# Side-chain changes in a minibinder against 8-oxo-dGTP diphosphatase

A phenylalanine, with a tyrosine and an isoleucine close by, marks the binding site on this Flavobacteriaceae 8-oxo-dGTP diphosphatase. The rest of the site mixes hydrophobic strand residues with polar and charged loops. All structures and binding changes here are computed predictions, not measurements.

Target sequence: MINVVCGIIYKGDRIFIARRKAGKSMAGKWEFPGGKVERGESEEMALKRELLEELGMLVTVKNKLGSNVHAYKDFKINLVAYKCDFVNASFKLTDHDRFEWVTPKELLNYDLTAADIPLVELFV

Starting binder, 68 residues: MSEAEEYVEALEDVVWYVRKGDDEDMEETLQIARNYLRKYGGELDPEARERLEAVIDELEEEYERRHQ

The binder has three helices. The first runs from target Phe75 toward target Arg20 and Asp95, the second reaches target Lys36, Lys73 and Phe75, and the third meets target Lys24 and Ser25. Each candidate is compared with the parent, the best design so far. Residues belong to the binder unless marked as the target's.

## p.Ala10Gly + p.Asp13Gln + p.Asp22Arg

In this candidate, predicted recognition of the target is better. In helix 1, Ala10 rests against target Tyr72 and Phe75, which glycine only grazes. Gln13 replaces a salt bridge to target Arg20 with a hydrogen bond, and its longer chain reaches target Met26 and Ala115. Loop residue 22 trades one like-charged neighbour, target Glu38, for another, target Arg39, against which it also packs. Closer packing may explain the gain, but no change can be credited alone. All three carry forward.

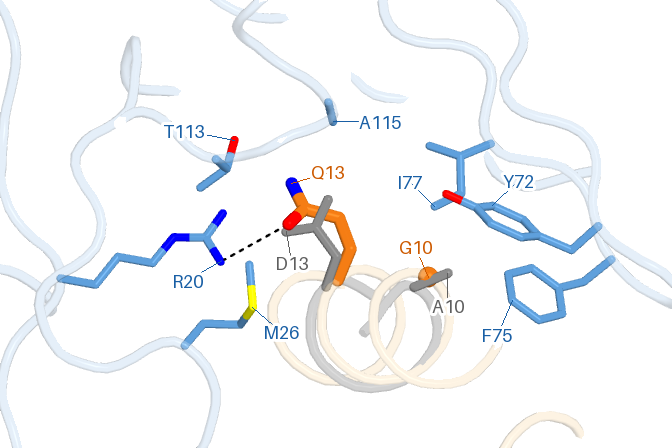
Changes p.Asp13Gln and p.Ala10Gly near target Arg20, Met26, Tyr72 and Phe75, with old side chains gray, new ones orange and target residues blue. The close-ups each come from a single predicted structure, whose polar contacts are dashed; the description keeps to bonds found in a majority of the models.

## p.Gln13Asp + p.Tyr17Phe

The takeaway for this pair is that modelled binding holds steady. Asp13 regains the salt bridge to target Arg20 but gives up target Met26 and Ala115, perhaps an even exchange. Phe17, also in helix 1, keeps the contact with target Val4 and adds target Gly35, so the tyrosine hydroxyl seems dispensable here. The parent stays.

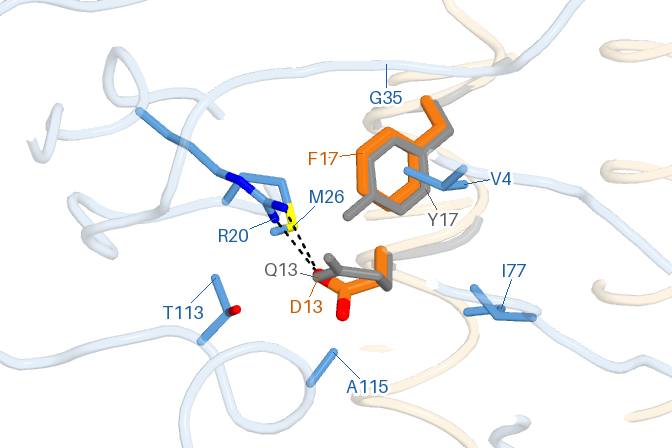
Changes p.Gln13Asp and p.Tyr17Phe with target Val4, Arg20, Met26 and Gly35.

## p.Glu6Ile + p.Val14Leu

Predicted binding by this candidate far surpasses that of the parent. Leu14 meets the same target residues as valine, Ile2, Phe75 and Ile77, while neighbouring Tyr17 gains contact with target Ile2 and Ile77. The extra carbon plausibly fills this hydrophobic patch better. Position 6, earlier in helix 1, only brushes target Tyr72 either way, though losing its charge could contribute. Both changes enter the parent.

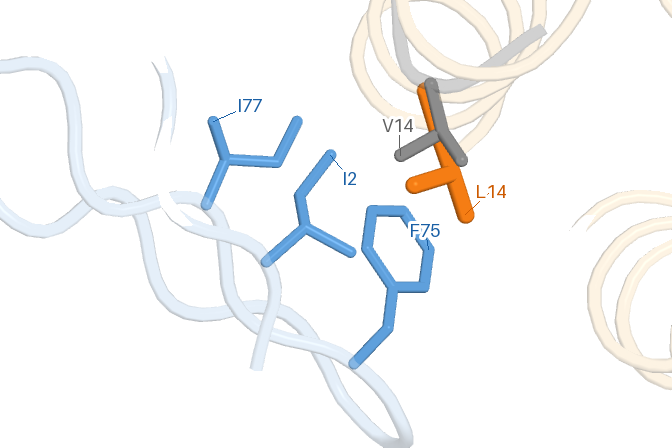
Change p.Val14Leu with target Ile2, Phe75 and Ile77.

## p.Asp23Glu + p.Arg34Gln + p.Tyr63Leu

The computed effect of this set is neutral for binding. Positions 23 and 34 in helix 2 and position 63 in helix 3 have no lasting target contact before or after, which likely explains their tolerance. Elsewhere, Arg19 gains a salt bridge to target Glu54 and Gln13 loses its hydrogen bond to target Arg20. Nothing is kept.

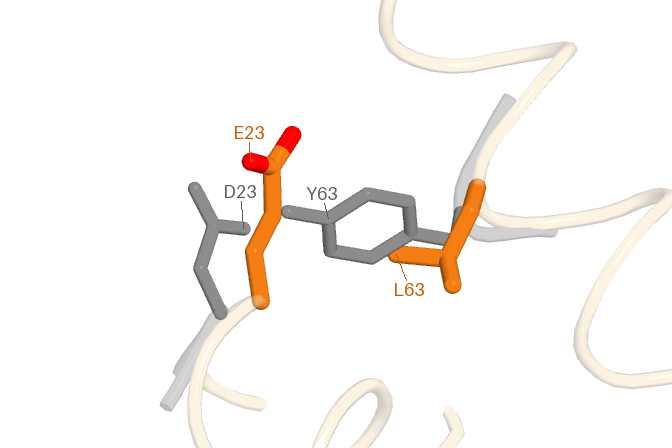
Changes p.Asp23Glu and p.Tyr63Leu, with no target residue near enough to draw.

## p.Gly21Tyr + p.Arg22Glu + p.Glu58Gln

This combination is worth a look because it greatly impairs predicted binding. In helix 3, Glu58 lies against target Lys24 and Ser25 and hydrogen-bonds to the serine's side chain and backbone. Gln58 retains only the side-chain bond. In the loop, Tyr21 loses glycine's faint contact with target Glu38, and Glu22 sits near that same acid. A weakened helix 3 anchor or a loop strained by losing glycine could be responsible. The parent stands.

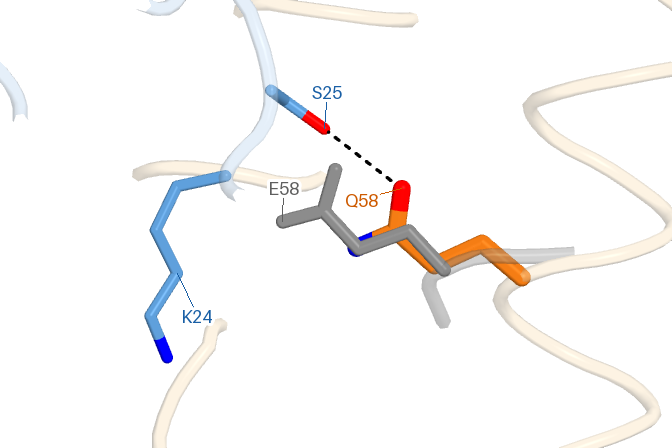
Change p.Glu58Gln with target Lys24 and Ser25.

## p.Ile6Leu + p.Trp16Gln

With these changes, modelled recognition of the target is much poorer. Trp16 in helix 1 spreads its ring across target Arg20, Lys24, Glu31 and Asp95 and hydrogen-bonds to that glutamate. Glutamine bonds to target Arg20 and touches target Met26 but abandons the others. Since Leu6 skims target Tyr72 just as isoleucine does, the lost ring is the likelier cause. Neither change is kept.

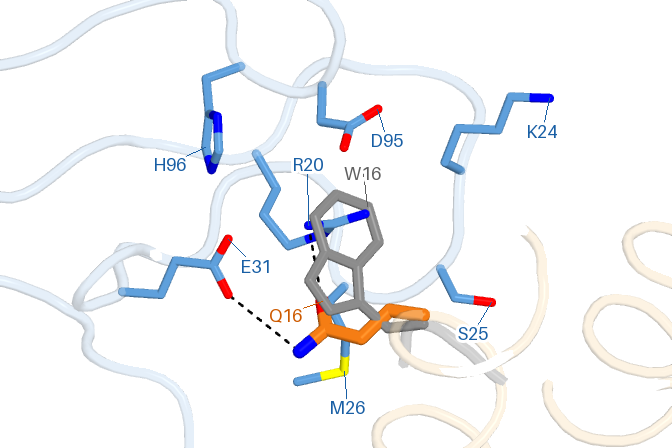
Change p.Trp16Gln with target Arg20, Lys24, Met26, Glu31 and Asp95.

## p.Met1Gln + p.Asp45Ser

For this pair, the takeaway is that predicted binding barely moves. Both loop positions stay clear of the target. Contacts with target Lys24 and Ser25 reshuffle, with Trp16 and Glu58 losing some packing and Glu61 gaining a salt bridge to the lysine, apparently at no net cost. The parent is unchanged.

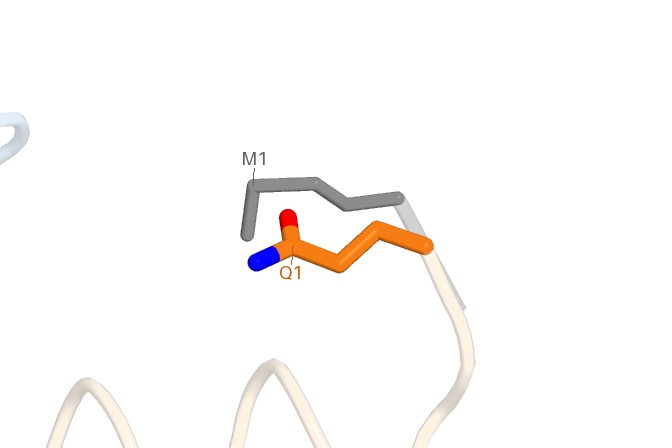
Change p.Met1Gln, with no target residue within drawing range.

## p.Glu9Gly + p.Lys20Ile + p.Glu58Gln

Computed binding by this candidate trails the parent's by a wide margin. Ile20 cannot make the loop lysine's salt bridge to target Asp95. Gln58 again loses its packing, this time keeping only the backbone bond to target Ser25. Gly9 gives up light contact with target Met26 and Ala114 and may loosen helix 1. A second large loss involving Gln58 casts suspicion on it without isolating it. The set is dropped.

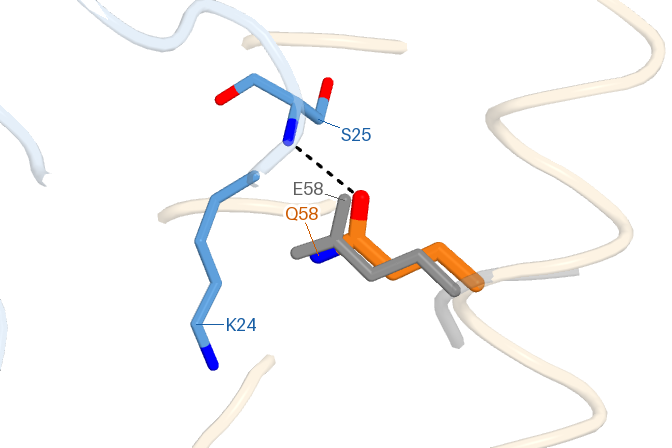
Change p.Glu58Gln beside target Lys24 and Ser25.

## p.Gly10Ile + p.Leu14Arg

The predicted effect of this pair is strongly unfavorable for binding. The complex cannot be modelled reliably, so only the old contacts guide interpretation. Gly10 sits just off target Tyr72, Phe75 and Ile77, where a branched side chain may not fit. Arginine would put a charge into the hydrophobic patch that Leu14 occupies. Either could suffice, and the parent remains.

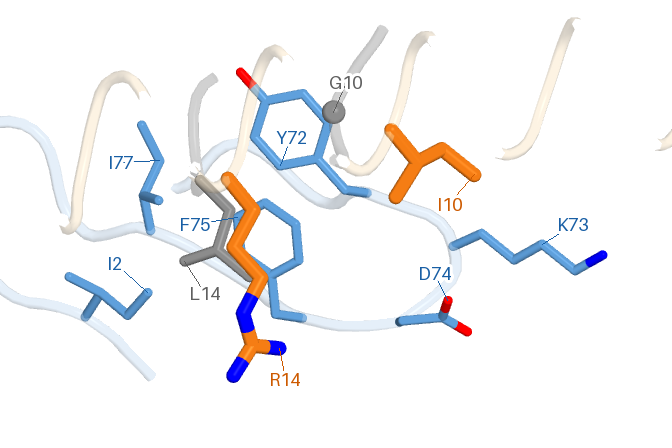
Changes p.Leu14Arg and p.Gly10Ile with target Ile2, Tyr72, Phe75 and Ile77.

## p.Leu11Gly + p.Tyr17Trp

These changes merit a look because they sharply impair modelled binding. Again, no trustworthy placement emerges. Glycine removes the side chain that Leu11 lays against target Phe75 and is a poor helix former. Tryptophan may be too bulky where Tyr17 meets target Ile2, Val4 and Ile77. Both are discarded.

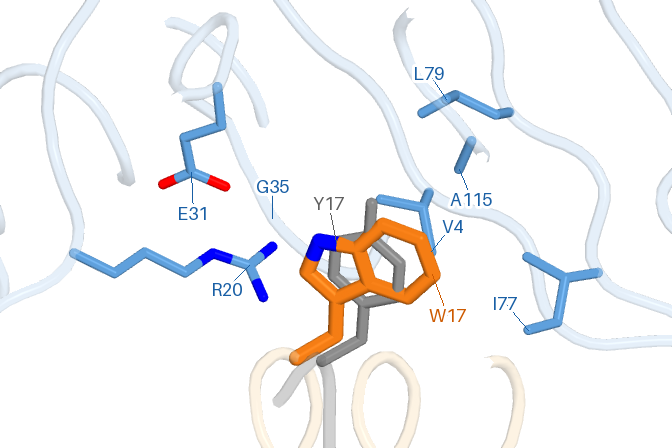
Change p.Tyr17Trp with target Val4, Ile77 and Leu79.

## p.Glu12Leu + p.Arg22Tyr

In this candidate, predicted recognition is poorer. Glu12 in helix 1 leans on target Met26, whereas leucine loses that contact and only grazes target Ser25. Tyr22 packs against target Glu38, which arginine merely brushes, without evident benefit. The lost methionine contact is a plausible cause, and the parent stays.

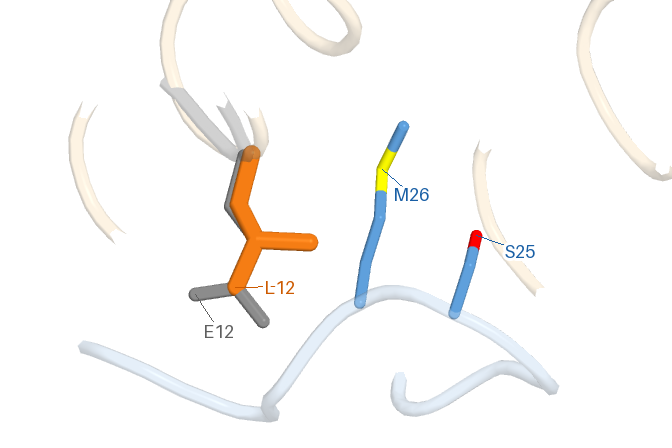
Change p.Glu12Leu with target Ser25 and Met26.

## p.Tyr7Phe + p.Gln13Lys

Here the takeaway is that computed binding deteriorates sharply. Tyr7 in helix 1 lies along the target loop from Tyr72 to Phe75 and hydrogen-bonds to target Asp74. Phenylalanine loses that bond and touches only target Lys73 and Phe75. Lys13 keeps target Ala115 but loses target Met26 and the bond to target Arg20, whose positive charge suits glutamine or aspartate better. Both changes may contribute, and neither is kept.

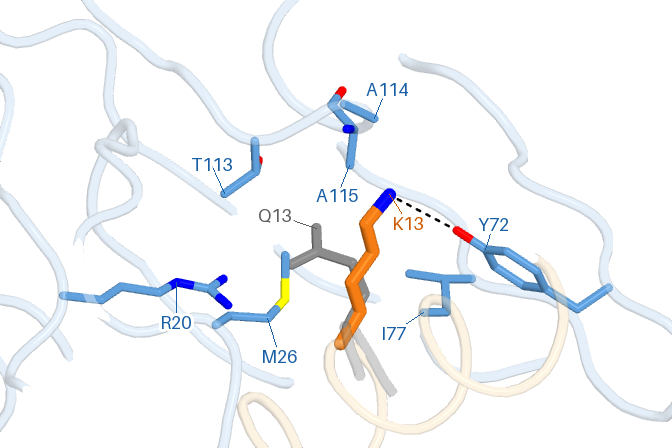
Change p.Gln13Lys with target Arg20, Met26 and Ala115.

## p.Ile32Asn + p.Tyr36Glu

Predicted binding by this candidate falls far behind the parent's, and the binder shifts on the target. In helix 2, Asn32 still meets target Phe75, but with a polar group in place of hydrocarbon. Tyr36 only skims target Lys73, while Glu36 reaches target Phe75 and bonds to the backbone of target Asp74, bringing two acids together. Tyr7 loses its hold on target Lys73 and Asp74. Added polarity around the phenylalanine may drive the shift. The parent is retained.

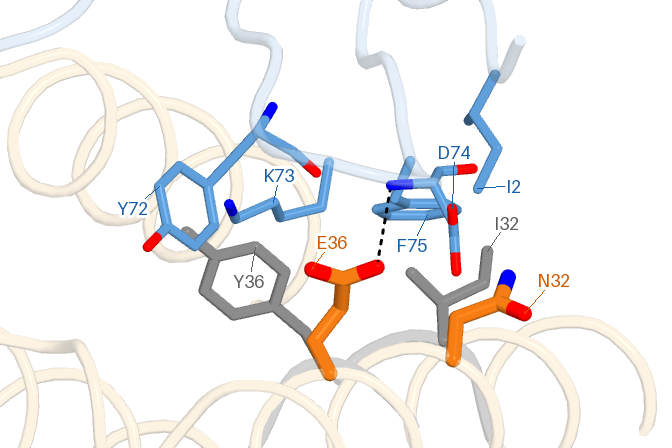
Changes p.Tyr36Glu and p.Ile32Asn near target Lys73, Asp74 and Phe75, with the old binder laid onto the new pose.

## p.Tyr7Phe + p.Gly21Ala

The modelled effect of this pair is highly unfavorable for binding. Phe7 now preserves tyrosine's packing, yet still lacks the hydrogen bond to target Asp74. Ala21 adds only a faint contact with target Lys36, and Leu14 loses target Ile77. Both Phe7 candidates fare badly, suggesting that the hydroxyl matters, but so do both that replace Gly21. The causes remain entangled, and the pair is dropped.

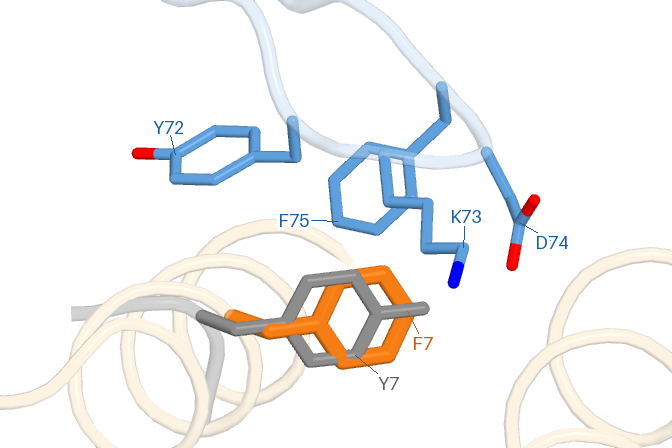
Change p.Tyr7Phe with target Tyr72, Lys73, Asp74 and Phe75.

## p.Ile6Phe + p.Tyr17Phe + p.Lys20Thr

This set deserves a look because it impairs predicted binding. Phe6 gains firmer contact with target Tyr72, but Phe17 loses target Ile2, and Thr20 forfeits the salt bridge to target Asp95. Phe17 was tolerated earlier, which points toward the missing lysine, although that candidate predates Leu14. The parent stands.

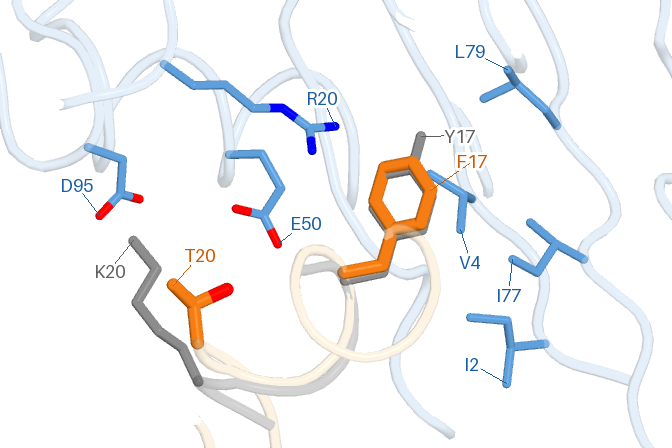
Changes p.Tyr17Phe and p.Lys20Thr with target Ile2, Val4, Ile77 and Asp95.

## p.Gln13Asp + p.Arg22Asp

With this pair, predicted recognition is intact. Asp13 again exchanges glutamine's packing and hydrogen bond for a salt bridge to target Arg20. Asp22 sits near target Glu38 without evident penalty, so charge repulsion is a weak explanation for the earlier Glu22 candidate. These reversions also suggest that Gly10 mattered in the first gain, though the background now differs. The parent is kept.

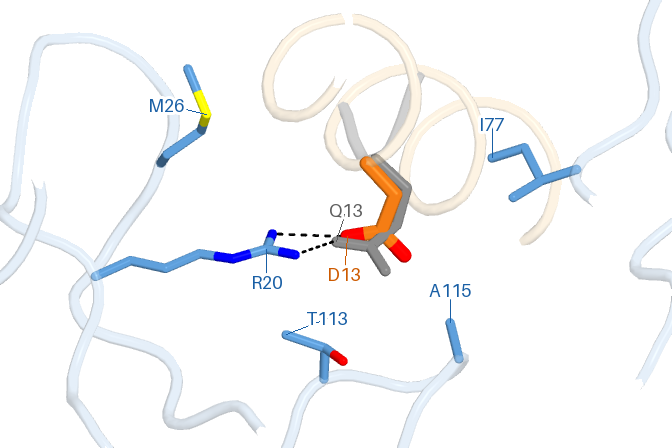
Change p.Gln13Asp with target Arg20, Met26 and Ala115.

## p.Leu11Met + p.Glu12Arg + p.Leu14Gln

The takeaway for this set is that modelled binding deteriorates severely, leaving no reliable complex to inspect. In the parent, Leu11 meets target Phe75, Glu12 meets target Met26, and Leu14 covers target Ile2, Phe75 and Ile77. Methionine is a conservative change, whereas arginine reverses a charge and glutamine makes a hydrophobic contact polar. The last echoes the Arg14 candidate, though neither isolates that position. None is kept.

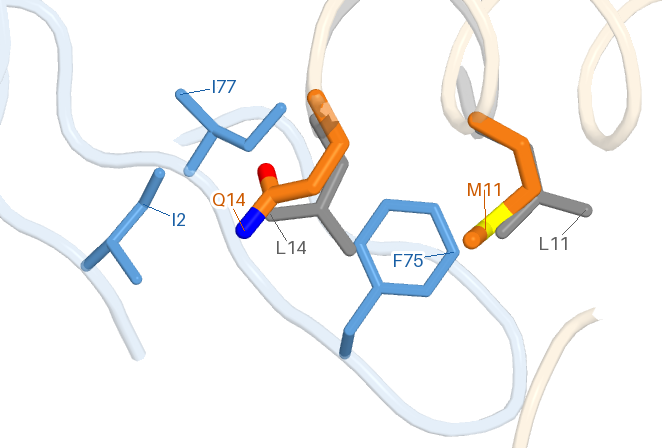
Changes p.Leu14Gln and p.Leu11Met near target Ile2, Phe75 and Ile77, with the variant laid onto the parent's pose.

## The resulting design and the target's preferences

The best design is p.Glu6Ile + p.Ala10Gly + p.Asp13Gln + p.Val14Leu + p.Asp22Arg. It is predicted to bind far better than the starting binder, and its interface is modelled with confidence.

Final sequence: MSEAEIYVEGLEQLVWYVRKGRDEDMEETLQIARNYLRKYGGELDPEARERLEAVIDELEEEYERRHQ

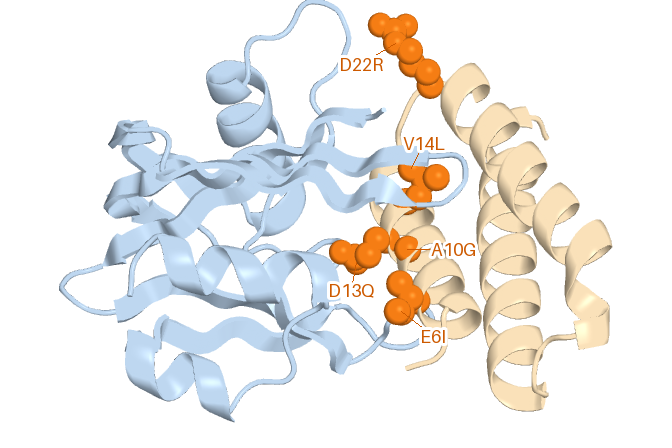
The whole final complex, with the target pale blue, the binder pale orange and side chains that differ from the start as orange spheres.

The predictions favor a hydrophobic face against target Phe75, Ile2, Val4 and Ile77: leucine at 11 and 14, isoleucine at 32, tyrosine or possibly phenylalanine at 17, and very little bulk at 10. Around that face they favor Tyr7 bonding to target Asp74, Trp16 spanning target Arg20 and Glu31, Glu12 against target Met26, Lys20 paired with target Asp95, and Glu58 holding target Ser25. Position 13 accepts glutamine or aspartate opposite target Arg20, position 22 accepts arginine or aspartate, and Gly21 is best left alone.

They disfavor polar or charged side chains at 14 and 32, added bulk at 10 and 17, lysine at 13, and trimming Tyr7, Leu11 or Trp16. Changes away from the interface bring no predicted gain. Because every candidate combines changes, each single-position preference remains an inference.